Substitutions in a nanobody against a bacterial GYD domain-containing protein

The starting design was a 121-residue nanobody (VHH) modelled against a bacterial GYD domain-containing protein. All structures here were computed, and each outcome reflects a prediction about the interface, not a measured affinity.

Target: MATYIILSKLGPHAFETPDGLKGIATLVREKLRKECPKATWVQSYGCMGSYDVVDIVESDDPQQIEKAVMIIRALGRSTTETLLATPWDEFLKAL

Starting nanobody: QVQLVESGGGLVQAGGSLRLSCAASGFLVSDGIMHWYRQAPGKEREWVAAIVSGDDPTHYADSVKGRFTISRDNAKNTVYLQMNSLKPEDTAVYYCNVVLEINPSQQRQYWGQGTQVTVSS

This is the structural model for those sequences.
């Protein structure tokens, strides 16, 4: 089981209204449920700054994360950066 | 309180069949993403199958495709794993798992205690 941090930037034309953003978020969430059942969305954040959404996701299958990223990019009309993450104490213990 | 209780495990000869059951309480199986995992002695836990809510799409590990079938009975609040053409390498403790949405931004996994399946040659 590994932790991934997905950093997303919404595209300039991802939505036209605040309600349009909610619709896109619902569409993406439903697609992820159906297509990426081995990925668990531990926590999601709306962010201010360089990224708009940060997702903390766990999976034992990296291909589930790759698929999730493509769904977010396509249906969410976003760009993404994905980080493999290890809790700091666990990271140090493995050294 | 979310609970998952597996049953139906046992000893079976190679080529045989078993049906595992996962009885759920504290949530509706129709609302979760339901999984089966397995863990053989000395190995890491391995994903086996999933059934998703809605249209009930199913997913399988390559090692079990064509032999195992996951299904759901909403009236009994139970998920099943039908295991056919069993092989000695299918010997493991089988675990039921659910991913539930706690709120729109947070999901949580829950695990059963497992049921032993032993396939003899």
């Amino acid at each position: 089981m590994a932790t991934y941090i997905i950093l997303s930037k919404l595209g300039p034309h991802a939505f036209e209204t605040p309600d349009g953003l909610k619709g896109i978020a619902t569409l993406v969430r439903e697609k992820l449920r159906k297509e990426c059942p081995k990925a668990t969305w531990v926590q999601s954040y709306g962010c201010m700054g360089s990224y708009d959404v940060v997702d903390i996701v766990e999976s034992d299958d990296p291909q589930q994360i790759e698929k999730a990223v493509m769904i977010i990019r396509a249906l969410g009309r976003s760009t993404t950066e994905t980080l493999l993450a290890t809790p700091w104490d666990e990271f140090l213990k493995a050294l | 309180q979310v609970q998952l209780v597996e049953s139906g495990g046992g000893l079976v000869q190679a080529g045989g069949s078993l049906r595992l059951s996962c009885a759920a309480s504290g949530f509706l199986v129709s609302d979760g993403i339901m999984h089966w995992y397995r863990q053989a002695p000395g190995k890491e836990r391995e994903w086996v199958a999933a059934i998703v809510s809605g249209d009930d799409p199913t997913h399988y590990a390559d090692s079990v495709k064509g032999r195992f079938t996951i299904s759901r009975d909403n009236a009994k609040n139970t998920v099943y794993l039908q295991m056919n053409s069993l092989k000695p390498e299918d010997t493991a403790v089988y675990y039921c798992n659910v991913v539930l949405e706690i709120n729109p931004s947070q999901q949580r996994q829950y695990w059963g205690q497992g049921t032993q399946v032993t396939v003899s040659s």

Numbering runs sequentially along each chain, not by an antibody scheme, and residues belong to the nanobody unless marked as the target's.

CDR1 and CDR2 sat against target R33 and K34, on a helix, and target P37, in the following loop. Framework W47 rested on target K38. CDR3 formed a salt bridge with target R29 and ran along the strand from target T40 to S44, pairing backbone to backbone. Each step modified the baseline, the best design up to that point.

1. V99->R and Q109->R changed CDR3, where V99 grazed target T40 and Q109 packed and hydrogen-bonded against it. The pair gave a predicted gain and became the baseline. R99 reached the backbone of target C36 and A39, while R109 kept the T40 contacts and bonded to the target P37 backbone. Long hydrogen-bond donors probably suited this loop's exposed carbonyls.

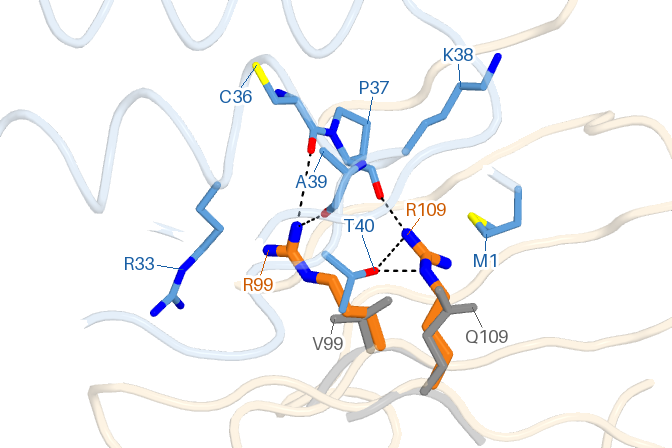
V99->R and Q109->R by target C36 to T40, with old side chains gray, new ones orange and target residues blue. Only one of the repeated predictions is pictured each time, with dashes for its possible hydrogen bonds; only those that persist from model to model count as bonds in the text.

2. S53->D altered a CDR2 serine that brushed target R33, and R109->P removed the arginine bonded to target P37 and T40. A large predicted loss followed, with no reliable pose. Proline cannot donate hydrogen bonds and may have distorted CDR3, though the aspartate could share the blame.

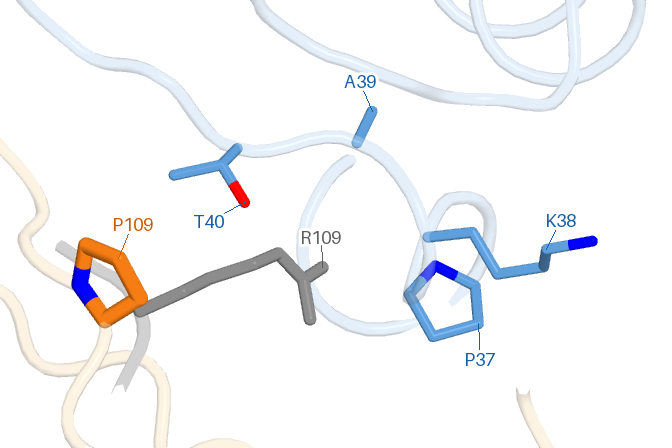
R109->P near target P37 to T40.

3. S53->R, beside target R33, came with S105->A and Q106->R, at two CDR3 residues hydrogen-bonded to target Q43. This was a much poorer predicted binder. It could not be placed with confidence, so no contacts explained the result.

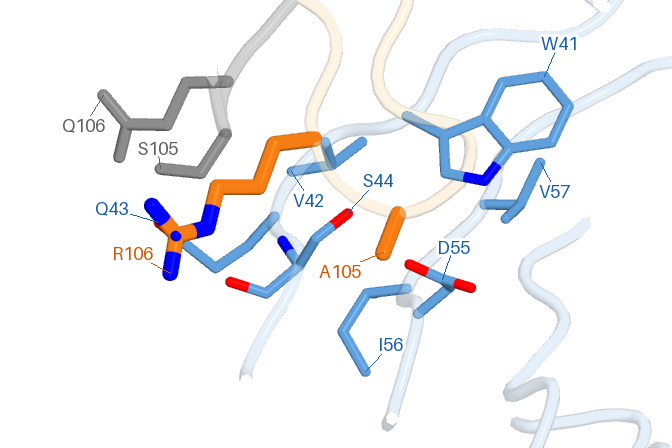
S105->A and Q106->R laid onto the baseline pose near target Q43 and S44.

4. S53->T enlarged the serine near target R33, and R99->Y replaced the arginine bonded to the backbone of target C36 and A39. The combination was computed to be strongly unfavorable, and its pose was uncertain. A rigid ring may have fitted poorly where arginine had reached the loop.

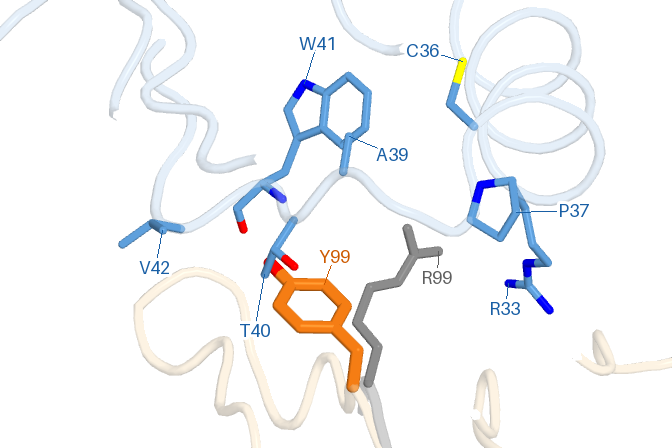
R99->Y laid onto the baseline pose near target C36, A39 and T40.

5. A50->M lengthened a CDR2 residue resting on target P37, while S105->L replaced the serine bonded to target Q43 and the S44 backbone. The predicted loss was large, and no dependable pose emerged. Added bulk at either site might have caused crowding.

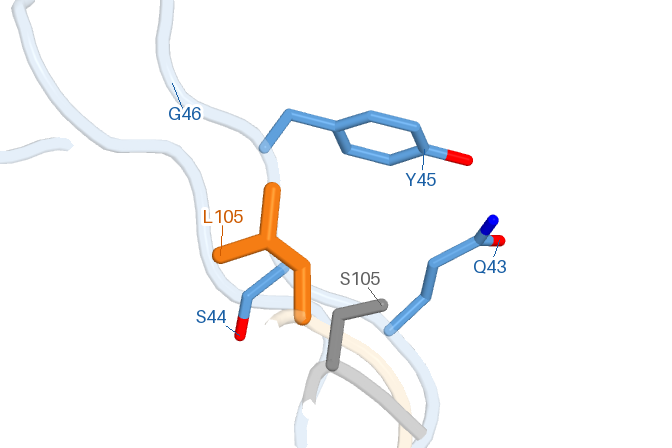
S105->L beside target Q43 and S44.

6. G32->A changed a CDR1 glycine without steady target contact, V52->L a CDR2 valine lying against target R33, and S105->A the serine bonded to target Q43. Together they made a far poorer predicted binder. Without a trustworthy pose, the cause remained open.

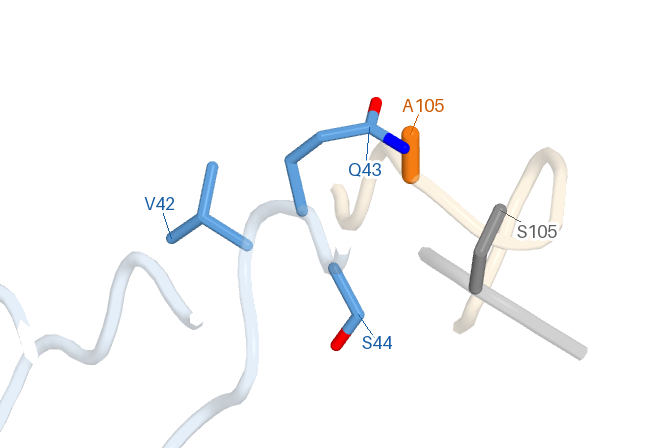
S105->A laid onto the baseline pose near target V42 to S44.

7. D55->Q neutralized CDR2's salt-bridge partner for target K34. Q107->W replaced a CDR3 glutamine that packed on target W41 and bonded to its backbone. The outcome was a large predicted loss, with no convincing placement. Giving up a charge pair and a polar strand contact together was plausibly costly.

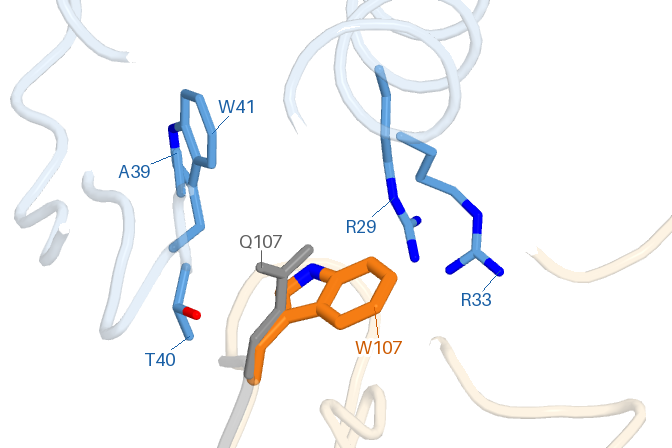
Q107->W beside target T40 and W41.

8. V52->L and P104->E changed residues that packed on target R33 and skimmed target R29, respectively, while S105->A removed the hydroxyl by target Q43. The set was computed to be highly unfavorable. L52 shifted to target K34, E104 lay against target R29 without a salt bridge, and A105 kept its backbone pairing but lost the Q43 bond. A50 also left target P37 and R108 lost a bond to target V42, suggesting a less suitable seating.

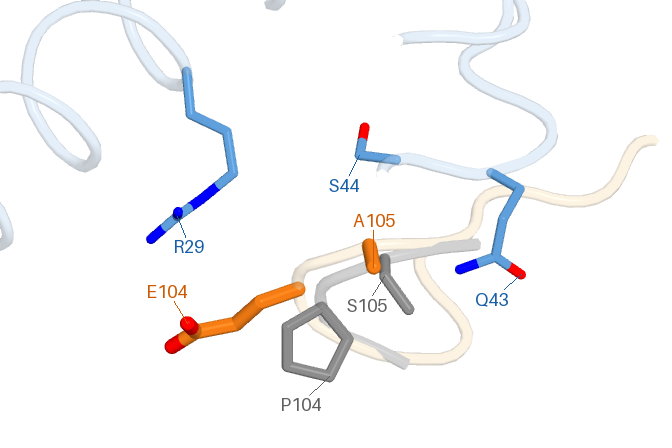
P104->E and S105->A by target R29, Q43 and S44.

9. R99->Q and R109->Y replaced both arginines bonded to the target loop from C36 to A39. The variant was a much poorer predicted binder and had no reliable pose. The new side chains probably could not reproduce those backbone bonds.

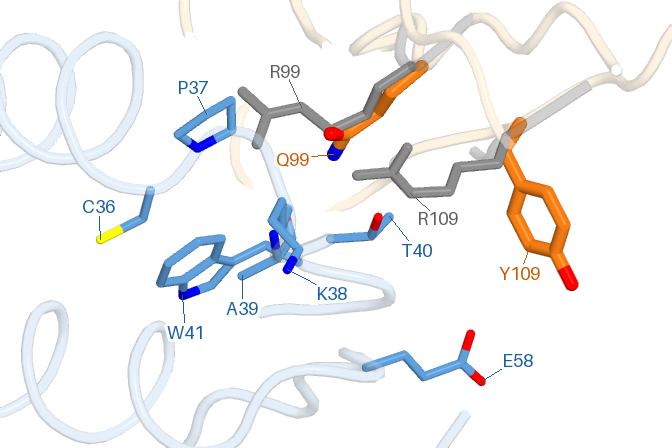
R99->Q and R109->Y laid onto the baseline pose near target C36 to T40.

10. S53->V, at the edge of target R33, was combined with R99->T, which removed a donor to the target loop, and S105->D, beside target Q43. Predicted binding was essentially unchanged, and the baseline stayed. V53 and T99 made only glancing contacts, but D105 kept the serine's bonds and added another to target Q43. That may have offset the lost loop bonds, and R99 was evidently dispensable in this combination.

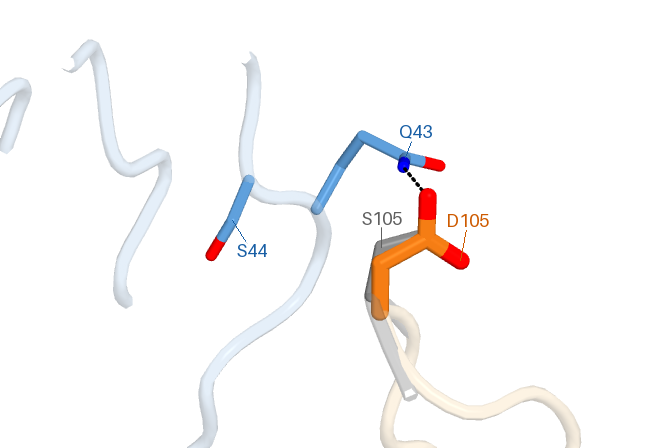
S105->D beside target Q43 and S44.

11. I33->D replaced a CDR1 isoleucine packed on target P37. S53->R and G54->D changed CDR2 residues with slight contact to target R33 and no steady contact, respectively. The trio was computed to be favorable and became the baseline. D33 and D54 formed salt bridges with target R33, R53 formed one with target E30, and R99 gained bonds to the backbone of target R33 and P37. Matching the helix's mixed charges apparently outweighed the like charges brought together, R53 near target R33 and D54 near target E30. S53->R had been part of a predicted loss in step 3, so its companions seemed to matter.

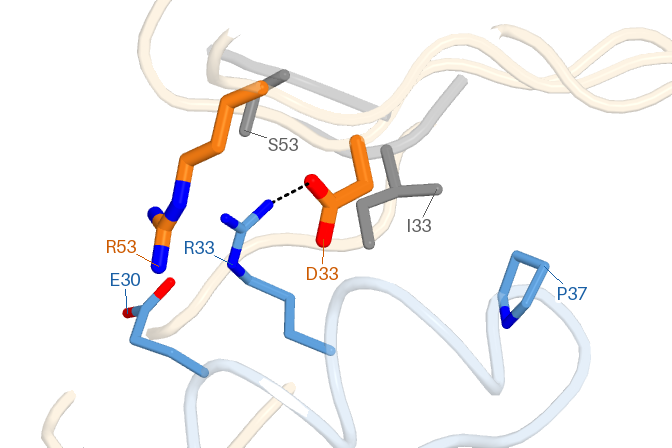
I33->D and S53->R by target E30, R33 and P37.

12. E101->L removed a CDR3 acid now close to the like-charged target E30, and S105->N replaced the serine contacting target Q43 and S44. A predicted loss resulted. L101 only brushed target R29, and N105 kept just the backbone pairing. Any relief from repulsion seemingly failed to cover the lost contacts.

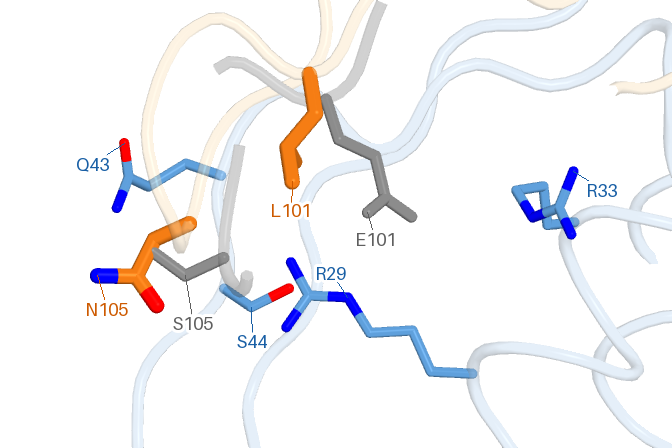
E101->L and S105->N by target R29, R33, Q43 and S44.

13. D33->E lengthened an acid paired with target R33, and S105->D changed the serine bonded to target Q43. This was a poorer predicted binder. E33 kept its salt bridge, but R53 lost its bridge to target E30, and D105, unlike in step 10, made no bond to target Q43. The longer acid may have disturbed the neighboring charge pairs.

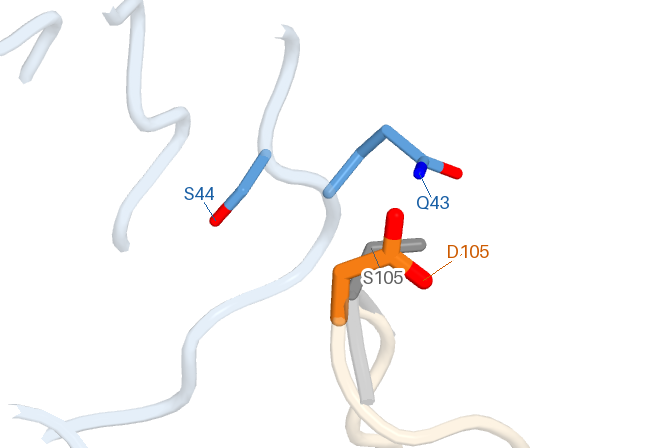
S105->D next to target Q43 and S44.

14. R53->N removed the salt-bridge partner of target E30, and S105->M the hydroxyl by target Q43. The pair was computed to be unfavorable. N53 scarcely reached target R33, D54 lost its bridge to that residue, and M105 retained only backbone pairing. The CDR2 charges appeared to work as a unit.

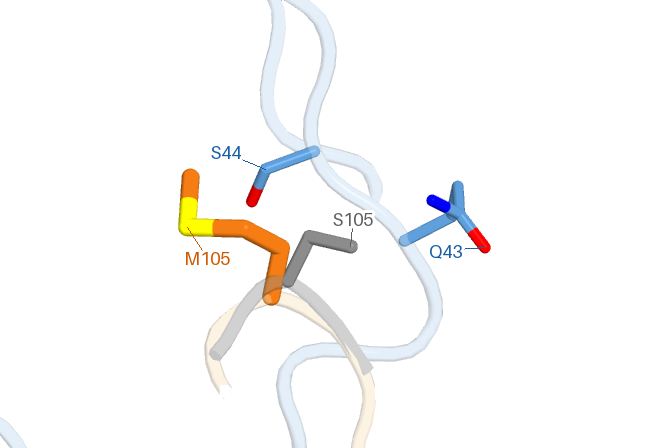
S105->M beside target Q43 and S44.

15. R53->K swapped the base paired with target E30, and R109->I replaced the donor to target P37 and T40. The predicted loss was large. K53 stayed near the positive target R33 without bridging to target E30, and I109 merely packed on target T40. Retaining charge and bulk probably could not substitute for the specific polar bonds.

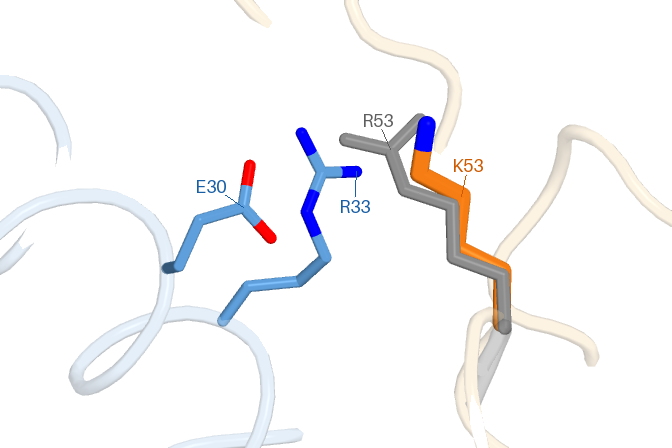
R53->K by target E30 and R33.

16. H35->F changed a CDR1 residue packed on target P37, and Q107->S shortened the glutamine lying along target W41. A far poorer predicted binder resulted. F35 still packed on target P37, while S107 kept the backbone pairing but lost the packing and side-chain bond. Serine was likely too short, although phenylalanine may have contributed.

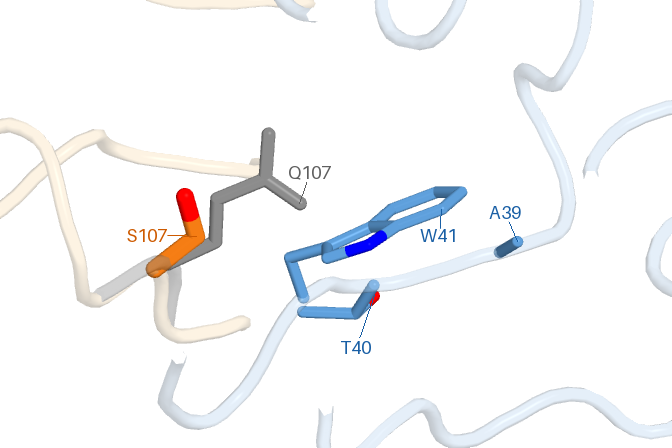
Q107->S beside target A39 to W41.

17. R99->I removed the arginine bonded to the backbone of target R33, C36, P37 and A39. With it came E101->D, near target E30, and S105->Y, at target Q43 and S44. These were computed to be strongly unfavorable, leaving the pose unresolved. Isoleucine could not supply the arginine's bonds, one possible cause among several.

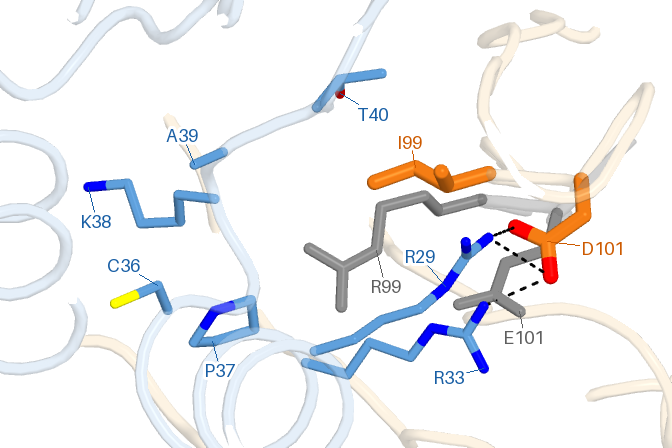
R99->I and E101->D by target R29, R33 and C36 to T40.

18. E101->Y replaced the acid near target E30, S105->N the serine bonded to target Q43, and R109->P the arginine bonded to target P37 and T40. They produced a large predicted loss and no credible pose. As in step 2, proline at 109 was a suspect, but it was never tested alone.

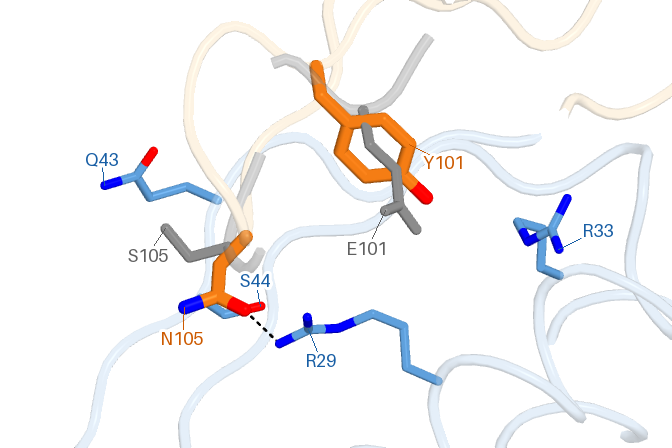
E101->Y and S105->N by target R29, R33, Q43 and S44.

19. P57->I changed a CDR2 residue with no steady target contact. H59->Y replaced a histidine that packed on target P37 and bonded to the target K34 backbone, and Q106->R a glutamine contacting target Q43. The result was a better predicted binder and the new baseline. I57 remained clear of the target, Y59 reproduced the histidine's contacts, R106 kept the hydrogen bond, and P104 settled against target R29. Such modest contact changes did not clearly explain the gain.

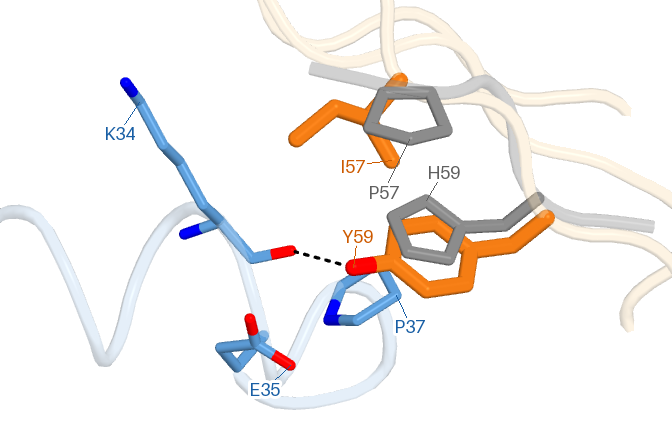
P57->I and H59->Y near target K34, E35 and P37.

The design from step 19 was the best overall, a far better predicted binder than the start, with a confidently modelled interface. It carried I33->D, S53->R, G54->D, P57->I, H59->Y, V99->R, Q106->R and Q109->R.

Final nanobody: QVQLVESGGGLVQAGGSLRLSCAASGFLVSDGDMHWYRQAPGKEREWVAAIVRDDDITYYADSVKGRFTISRDNAKNTVYLQMNSLKPEDTAVYYCNVRLEINPSRQRRYWGQGTQVTVSS

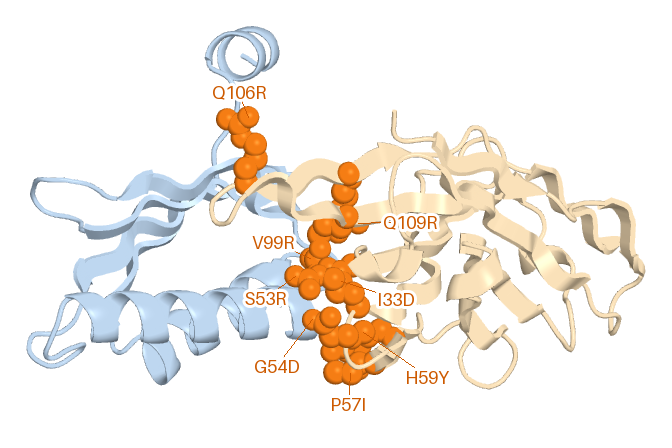
The final complex, with the target pale blue, the nanobody pale orange and side chains that differ from the start as orange spheres.

The predictions favored matched charges along the target helix: aspartates at 33 and 54 for target R33, arginine at 53 for target E30, and aspartate at 55 for target K34. At the target loop they favored long donors, R99 and R109, reaching the backbone, with H35 and Y59 against target P37 and W47 against target K38. Along the strand they favored backbone pairing through S105 and Q107, with S105 and R106 bonding to target Q43 and Q107 covering target W41.

Because substitutions always came in groups, the cautions are inferences. The predictions argued against proline, tyrosine or isoleucine at 109, nonpolar or aromatic residues at 105, and replacing Q107. Once the helix charges were paired, even the conservative D33->E and R53->K accompanied predicted losses, suggesting that reach and geometry mattered along with charge.